Editing a minibinder against Crocosphaera phosphate acetyltransferase

The target is phosphate acetyltransferase from Crocosphaera, possibly a single domain of it: MGKSTKELSASFYPHIEEIESQDKKMLIIEGTKIPLTYLIEDYYRLNQSVDAVIKKWEHLDPALIFSALAYYYDHISEVQKLLQKQKEATNQQIAKNLYPDLATYEYLQHQGELFDKMLPKLLLEYENYYVYFEEGKVLEYHADEEKLLDLVEKKYGLKPMFIEKVKKSDHV

The starting binder: MRLSIRNPELVKRILRRNPDEPVRVVILNRDGEVLDEYSAPGSKVADLLEDDDYELRAAISDEENFGVLVVLVRRRR

Structure prediction before any mutation:
């Protein structure tokens, strides 16, 4: 068994533990895997209501939540930087995992290029409509974007789709 | 080690076995635009997967970046 970490959290902030993973420094709530930034983000999302944060994270001793807030107000600039890094890391994971292959990217680019080429024809029939466009054809259309998205989702499921509003272009 | 799971029943089972696990949640529209982004305990995310308004795109576990990231697509408003 490894050596005791003994008093690391008690020596500085007894309820907040600093860990390092790869190139990233993280502040976690002692005895948990919960990043301090998750609690601070929720504090703001829930209109700065500590009671709402406590209710949402009901397995946490409220003292831990108050300790996170105390740390935050003592270290506003540091924690705000960590919140920004959290958003960047999440965006990176989304980008890495949401368009996972070149074929999907190329499919959407091709539909867009063809749509632009055919725009004069599309304007004759579909001006100011949203269209689901594939290989030169309008498969579905609607004046209301949300209604089109509902129709297409129900009819075709979730897959790569080129959907755009048919309107006069200013350029290109 | 990184795991990417797209089976919603498997993800729900994992989350219910780890109800206190901190989970990052991202909700997208059909165009891939972020509608919402937040964190929640695993039990609350498992409840969210029961909601017919959302479809699981992926649950990602990556020891090097995050504990768990769950990406959902909103089926309708």
């Amino acid at each position: 068994m490894g050596k005791s970490t003994k008093e690391l959290s008690a020596s500085f902030y007894p309820h907040i533990e600093e860990i390092e993973s790869q190139d990233k420094k993280m502040l976690i709530i002692e005895g948990t895997k919960i990043p301090l930034t998750y609690l601070i983000e929720d504090y703001y999302r829930l209109n700065q209501s500590v009671d709402a944060v406590i209710k949402k994270w009901e397995h946490l001793d409220p003292a831990l939540i108050f300790s996170a807030l105390a740390y935050y107000y003592d270290h506003i600039s540091e924690v705000q930087k960590l919140l920004q890094k959290q958003k960047e890391a999440t965006n990176q994971q989304i980008a890495k995992n949401l368009y996972p292959d070149l074929a999907t990217y190329e499919y959407l680019q091709h539909q867009g290029e063809l749509f632009d080429k055919m725009l004069p024809k599309l304007l004759l029939e579909y001006e100011n409509y949203y269209v689901y466009f594939e290989e030169g054809k309008v498969l579905e259309y609607h004046a209301d974007e949300e209604k089109l998205l509902d129709l297409v989702e129900k009819k075709y499921g979730l897959k790569p789709m080129f959907i755009e509003k048919v309107k006069k272009s200013d350029h290109v | 080690m990184r795991l990417s799971i797209r089976n919603p029943e498997l993800v729900k089972r994992i989350l219910r076995r780890n109800p206190d696990e901190p989970v990052r949640v991202v909700i997208l529209n059909r165009d891939g635009e972020v509608l919402d982004e937040y964190s929640a305990p695993g039990s609350k995310v498992a409840d969210l997967l029961e909601d017919d308004d959302y479809e699981l795109r992926a649950a990602i576990s990556d020891e090097e970046n995050f504990g768990v990231l769950v990406v959902l697509v909103r089926r309708r408003r």

All structures and binding effects here are computed predictions, not measurements.

Round 1. With p.Asp36Tyr, is predicted binding tightened or loosened? Binder Asp36 forms a salt bridge with target Arg45.

Result: Seemingly neither, so the starting design remains the incumbent, the best so far. Tyrosine finds no steady partner, which suggests that this salt bridge is dispensable.

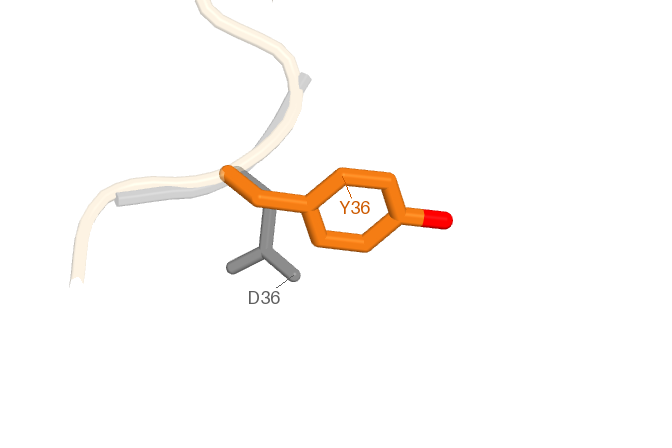
The p.Asp36Tyr site, with old side chains gray and new ones orange; target residues, blue in close-ups, are too distant to appear here. These views use one predicted model apiece and draw its polar contacts as dashes; the discussion ignores those that don't recur across predictions.

Round 2. Could p.Arg24Lys weaken the modelled interaction? Arg24, on the binder's first strand, lies against target Tyr38 and Gln86 and pairs with Glu41.

Result: Yes, it likely does. Lysine keeps target Tyr38 and Glu41 but loses Gln86, and the binder shifts, bringing its Glu37 near the like-charged Glu41. Positive charge alone seems insufficient.

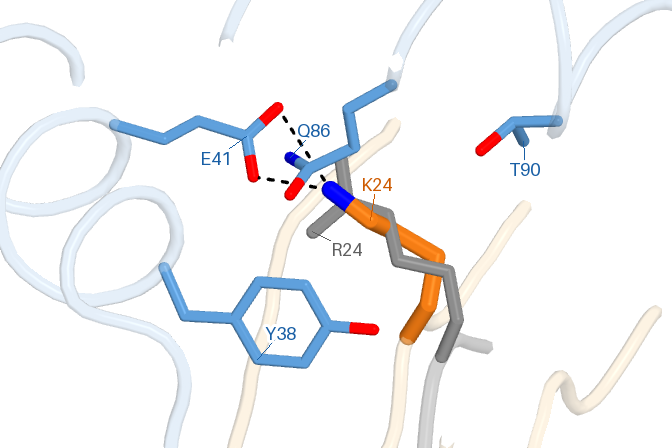
p.Arg24Lys beside target Tyr38, Glu41, Gln86 and Thr90.

Round 3. After p.Arg2Ile and p.Ile60Val, how well is the binder predicted to bind? Its Arg2 sits near the like-charged target Lys96, and its Ile60 rests on target Asn97.

Result: Probably about as well as before; neither edit is kept. In a shifted pose, Ile2 only grazes target Leu158 and Val60 only grazes Gln93. Relief from repulsion may offset lost packing.

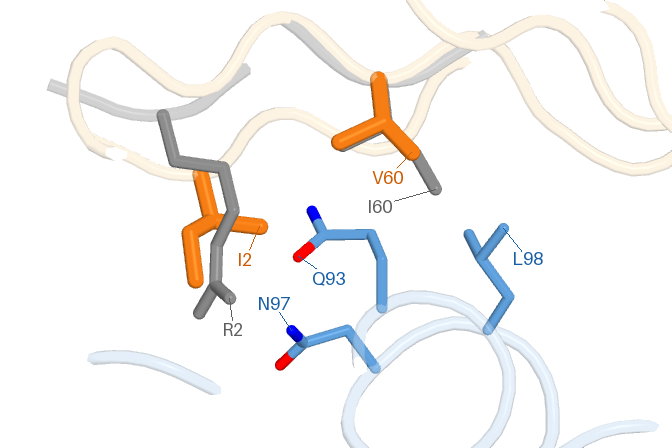
p.Arg2Ile and p.Ile60Val with target Gln93, Asn97 and Leu98.

Round 4. Should I prioritize p.Phe66Pro when choosing which binders to make? Phe66, in a binder loop, covers target Ala89, Thr90 and Gln93.

Result: No particular reason; predicted binding is similar, and the incumbent stays. Proline meets target Met26 as the binder moves. Binder Glu63 and Glu64 gain salt bridges to target Lys96 and Lys24, respectively, perhaps compensating for the lost ring.

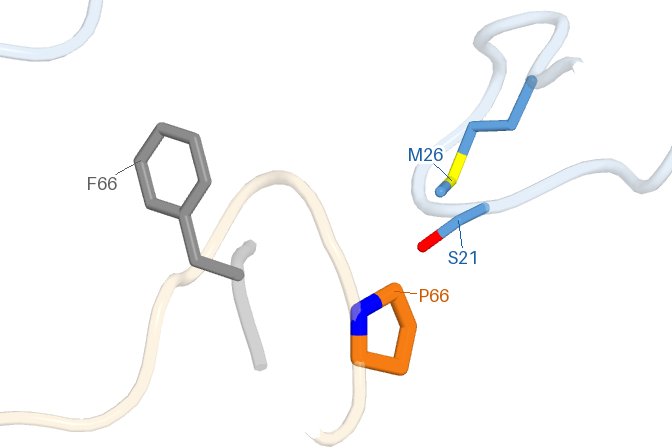
p.Phe66Pro near target Ser21 and Met26.

Round 5. With p.Pro22Lys, does the computed interaction tighten or loosen? Pro22, on the binder's first strand, nestles among target Lys33, Ile34, Tyr38 and Trp57.

Result: It loosens greatly, by the look of it. The binder can no longer be placed reliably. A long, charged side chain probably fits poorly in this largely hydrophobic niche, which already has a lysine beside it.

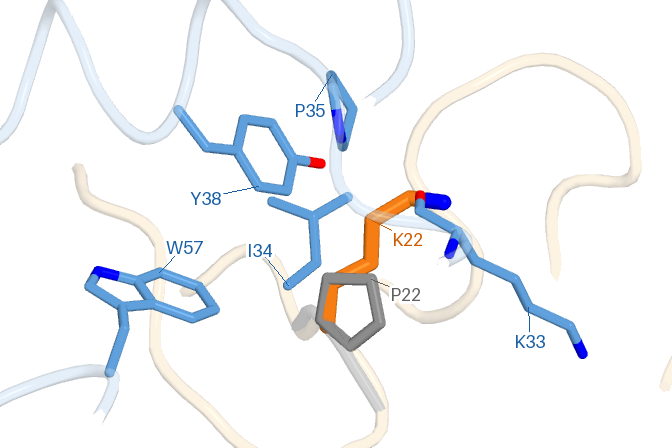
p.Pro22Lys overlaid on the earlier pose, among target Lys33, Ile34, Pro35, Tyr38 and Trp57.

Round 6. Could p.Arg2Lys weaken predicted binding? Binder Arg2 lies in a loop close to the positive charge of target Lys96.

Result: Unlikely; it should strengthen it, and this becomes the incumbent. Lysine still faces the same charge. Elsewhere, binder Phe66 gains target Pro35 while binder Glu64 leaves Gln22, but the contacts do not explain the improvement.

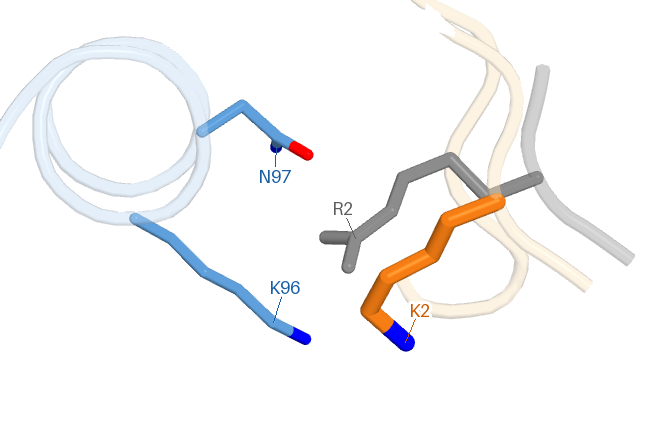
p.Arg2Lys beside target Lys96 and Asn97.

Round 7. After p.Glu37Ala and p.Ala40Leu, how good is the expected binding? On the binder's second strand, Glu37 hydrogen-bonds to target Thr90 and, through the backbone, to Arg45. Ala40 just brushes target Lys56 and Trp57.

Result: Probably poorer than before. Leu40 leans on target Lys56, but Ala37 makes only faint contact with Glu41 and Arg45. Lost hydrogen bonds are a plausible cause, though neither edit is tested alone.

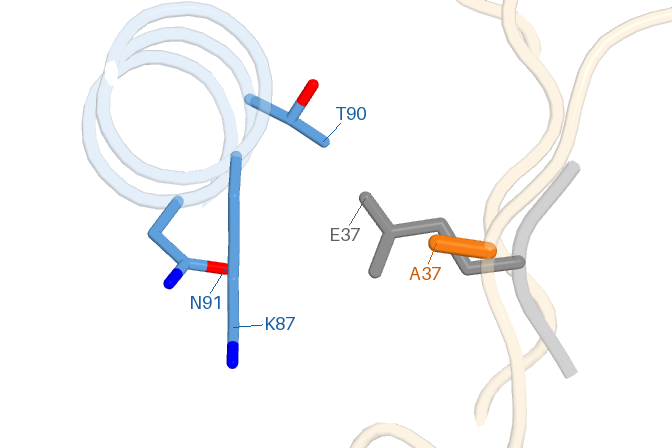
p.Glu37Ala with target Lys87, Thr90 and Asn91.

Round 8. Does p.Arg24Tyr deserve priority for making? In the incumbent, binder Arg24 contacts target Tyr38, Glu41 and Gln86 and also hydrogen-bonds to Thr90.

Result: No; predicted binding falls sharply. The pose shifts, and tyrosine rests against target Tyr38 and Thr90 without the salt bridge, hydrogen bond or Gln86 contact. A neutral ring apparently cannot replace arginine's charged, hydrogen-bonding tip.

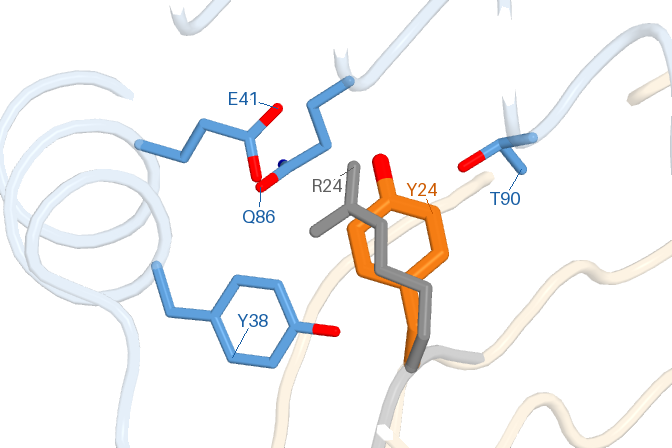
p.Arg24Tyr beside target Tyr38, Glu41, Gln86 and Thr90.

Round 9. With p.Pro41Trp and p.Ser61Glu, is modelled binding tightened or loosened? Binder Pro41 sits against target Lys56 and Trp57, while Ser61 has no steady partner.

Result: Loosened, it appears. Trp41 spreads over target Ile34, Trp57, His59 and Leu60, and Glu61 skims Gln93. The binder moves, and its Arg24 loses the bond to target Thr90. The bulky ring may displace useful contacts, though either edit could be responsible.

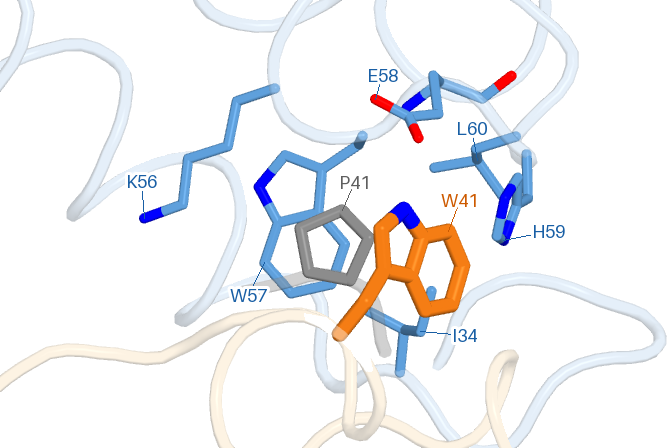
p.Pro41Trp among target Ile34, Lys56, Trp57, Glu58, His59 and Leu60.

Round 10. Could p.Val26Ile and p.Tyr38Phe weaken the computed interaction? Binder Val26 touches target Ile94, and binder Tyr38 lies along target Arg45.

Result: Yes, they likely do. Both contacts survive and Ile26 also reaches target Thr90, but the pose shifts and binder Ile60 leaves target Asn97. The fit may be sensitive to an added methyl or a missing hydroxyl; the pairing hides which.

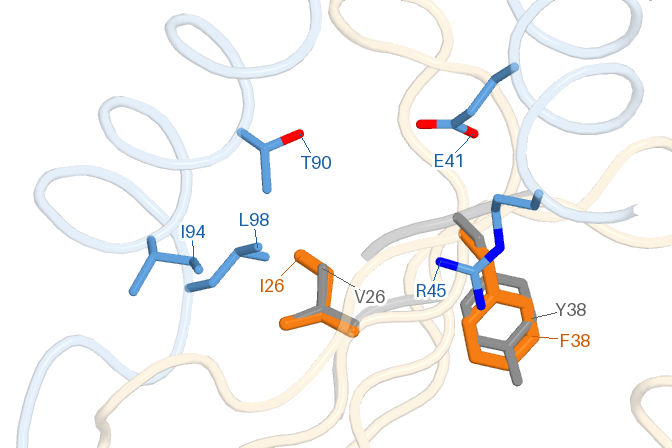
p.Val26Ile and p.Tyr38Phe with target Glu41, Arg45, Thr90, Ile94 and Leu98.

Round 11. After p.Lys44Phe, how well should the binder bind in the model? Lys44, on its second helix, rests against target Lys56.

Result: Probably less well than before. Phenylalanine keeps that contact, but the binder shifts and its Pro22 loses target Trp57. The cost may come from disturbing that neighbouring niche.

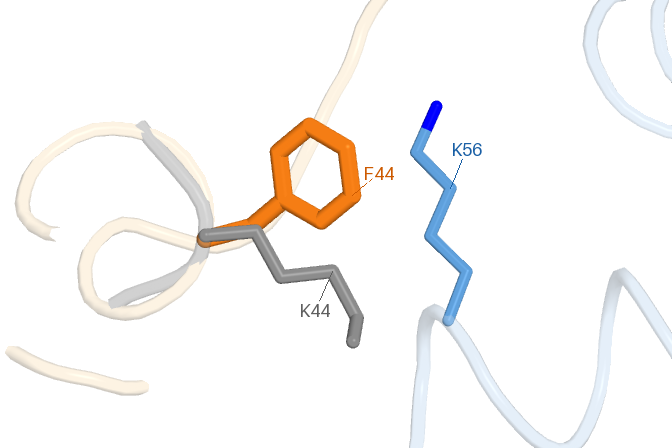
p.Lys44Phe beside target Lys56.

Round 12. Should I prioritize p.Arg24Lys now that the incumbent carries Lys2? Binder Arg24 here engages target Tyr38, Glu41, Gln86 and Thr90.

Result: No; predicted binding drops steeply. Lysine holds target Tyr38 and Glu41 but loses Gln86 and Thr90, and the shift again puts binder Glu37 near Glu41. Arginine's broad guanidinium group probably links partners that lysine's single amine cannot.

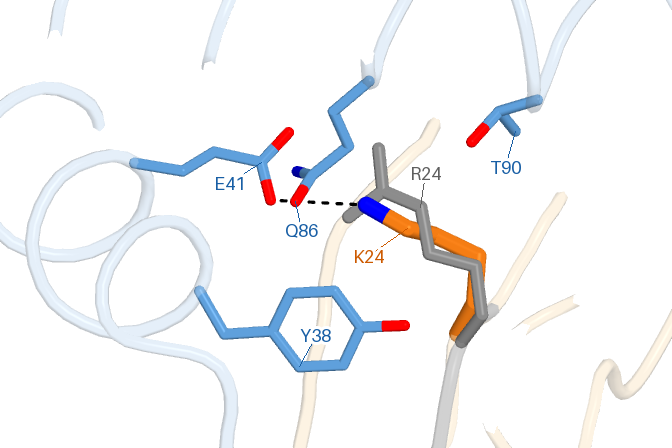
p.Arg24Lys in the Lys2 design, with target Tyr38, Glu41, Gln86 and Thr90.

Round 13. With p.Ser39Trp, is the predicted hold tighter or looser? Ser39, on the binder's second strand, tucks against target Tyr38 and Trp57 and makes a backbone hydrogen bond with Lys56.

Result: Much looser, by the look of it. No dependable arrangement of the complex emerges. Tryptophan is probably too large for a spot where the backbone approaches the target so closely.

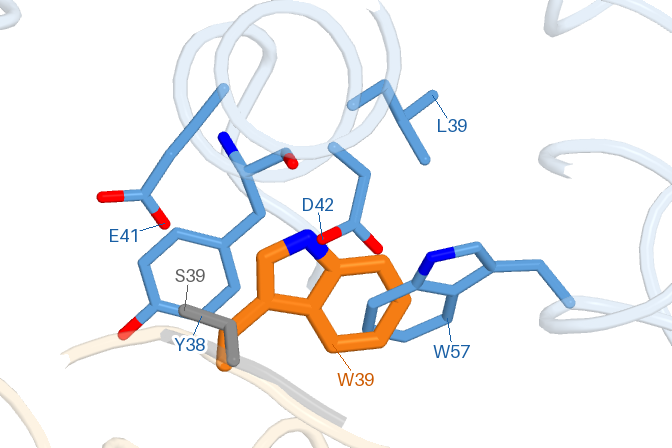
p.Ser39Trp overlaid on the earlier pose, with target Tyr38, Leu39, Glu41, Asp42 and Trp57.

Round 14. Could p.Asn65Phe and p.Phe66Leu weaken expected binding? Binder Asn65 touches target Gln93, and Phe66 now lies on target Met26, Lys33 and Pro35.

Result: Unlikely; it should stay similar, and the incumbent stands. In a shifted pose, Phe65 covers target Ala89, Thr90 and Gln93, while Leu66 keeps only Met26. Packing gained at one position may balance packing lost at the next.

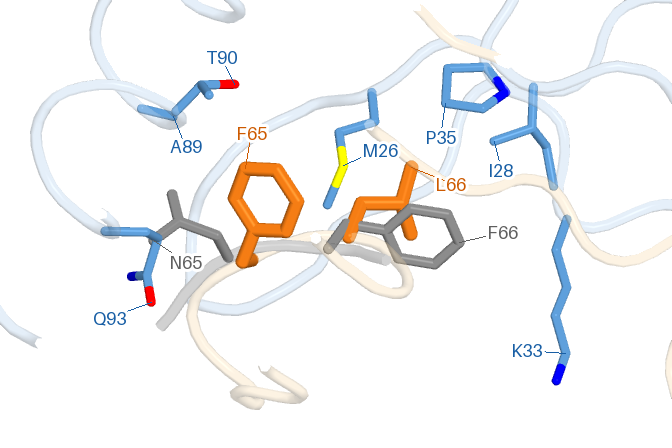
p.Asn65Phe and p.Phe66Leu with target Met26, Ile28, Lys33, Pro35, Ala89, Thr90 and Gln93.

Round 15. After p.Ala40Phe and p.Asn65Asp, how well is the binder expected to bind? Its Ala40 lightly touches target Lys56 and Trp57, and its Asn65 meets target Gln93.

Result: Probably less well. The pose moves, Phe40 meets target Lys56, and Asp65 keeps Gln93 while adding a salt bridge to Lys96. These gains do not explain the decline. As in round 7, position 40 is enlarged, so bulk there is a suspect, though never isolated.

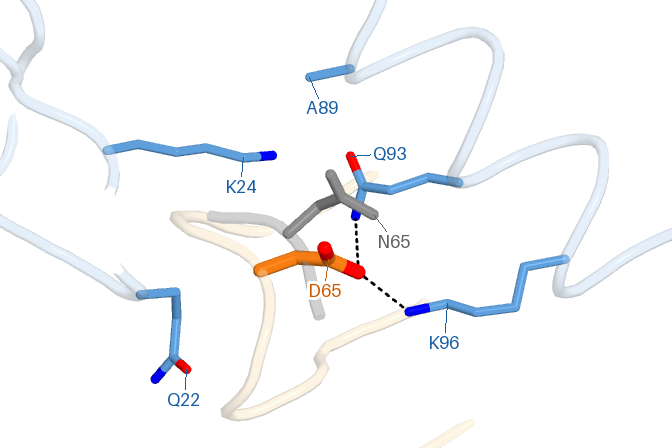
p.Asn65Asp with target Gln22, Lys24, Ala89, Gln93 and Lys96.

Round 16. Should I prioritize p.Asp31Ser with p.Asp62Asn? Both lie in binder loops, where Asp31 has no steady partner and Asp62 forms a salt bridge with target Lys96.

Result: Yes; predicted binding rises, and this becomes the incumbent. Ser31 rests on target Phe162 and hydrogen-bonds to the Ile163 backbone, while Asn62 hydrogen-bonds to target Tyr38 and Gln93. As the binder resettles, its Asn29 bonds to target Glu164, its Gly32 bonds to Tyr99, and its Glu33 meets Gly112. Removing Asp31's charge may let its loop approach the acidic Glu164, but the credit belongs to the pair.

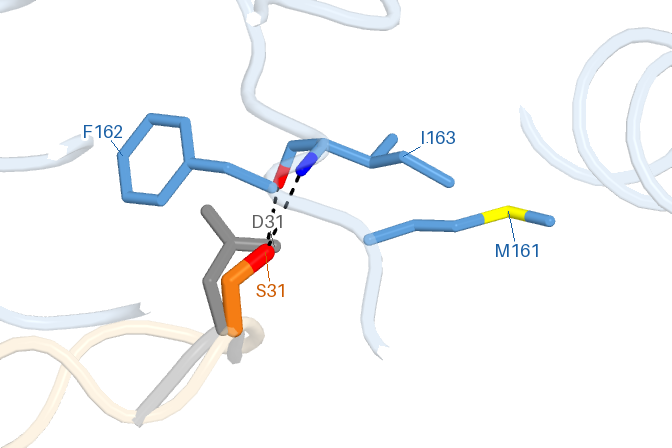
p.Asp31Ser beside target Met161, Phe162 and Ile163.

Round 17. With p.Glu64Leu, is modelled binding tightened or loosened? Glu64, in a binder loop, now forms a salt bridge with target Lys24 and touches Ala89.

Result: Greatly loosened, it seems. Leucine only grazes target Ser21 and Met26. Binder Asn65 loses target Met26, and the distant binder Glu33 and Val34 lose Gly112 and Gln109. The salt bridge may help anchor the whole arrangement.

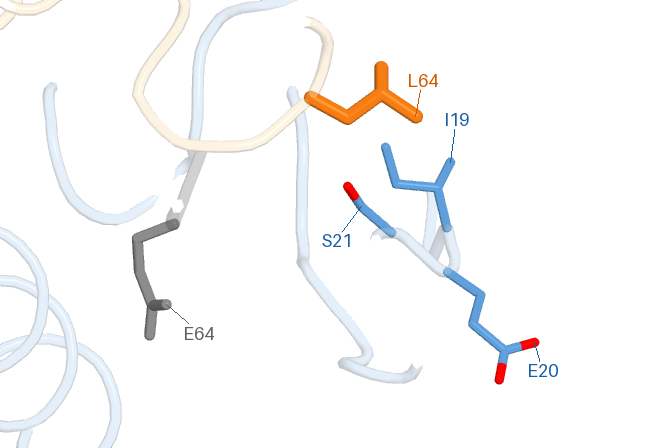
p.Glu64Leu near target Ile19, Glu20 and Ser21.

The best design is the incumbent from round 16, which carries p.Arg2Lys, p.Asp31Ser and p.Asp62Asn. Its interface is confidently modelled, and it is predicted to bind far better than the start.

The final sequence: MKLSIRNPELVKRILRRNPDEPVRVVILNRSGEVLDEYSAPGSKVADLLEDDDYELRAAISNEENFGVLVVLVRRRR

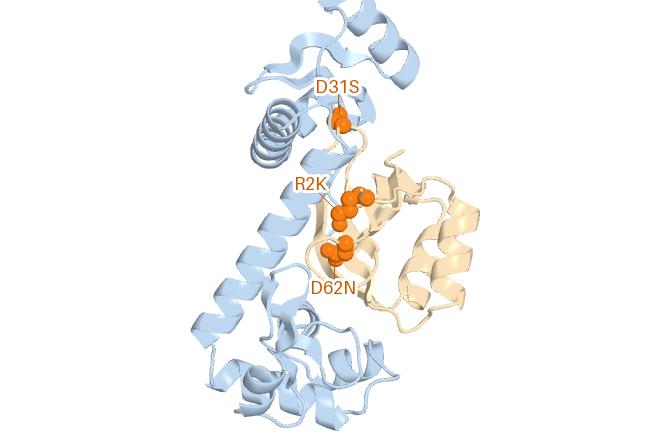
The final complex, with the target pale blue, the binder pale orange and the side chains that differ from the start as orange spheres.

For this target, the predictions favor a close-fitting core on the binder's first two strands. They call for compact Pro22 against target Ile34, Tyr38 and Trp57, small Ser39 beside target Tyr38 and Lys56, and arginine at binder position 24 to span target Tyr38, Glu41 and Gln86. In the loops, they favor acidic Glu64 opposite target Lys24, and the neutral, polar pair of Ser31 and Asn62, which reach target Phe162 and Ile163, and Tyr38 and Gln93, respectively. Lysine is preferred to arginine at binder position 2, for unclear reasons. Binder positions 36 and 66 look tolerant in the designs where they are edited.

The predictions argue most strongly against lysine at binder position 22, lysine or tyrosine at 24, tryptophan at 39 and leucine at 64. They also disfavor phenylalanine at 44. On the weaker evidence of paired edits, they suggest keeping binder Val26, Glu37 and Tyr38 and avoiding bulk at positions 40 and 41.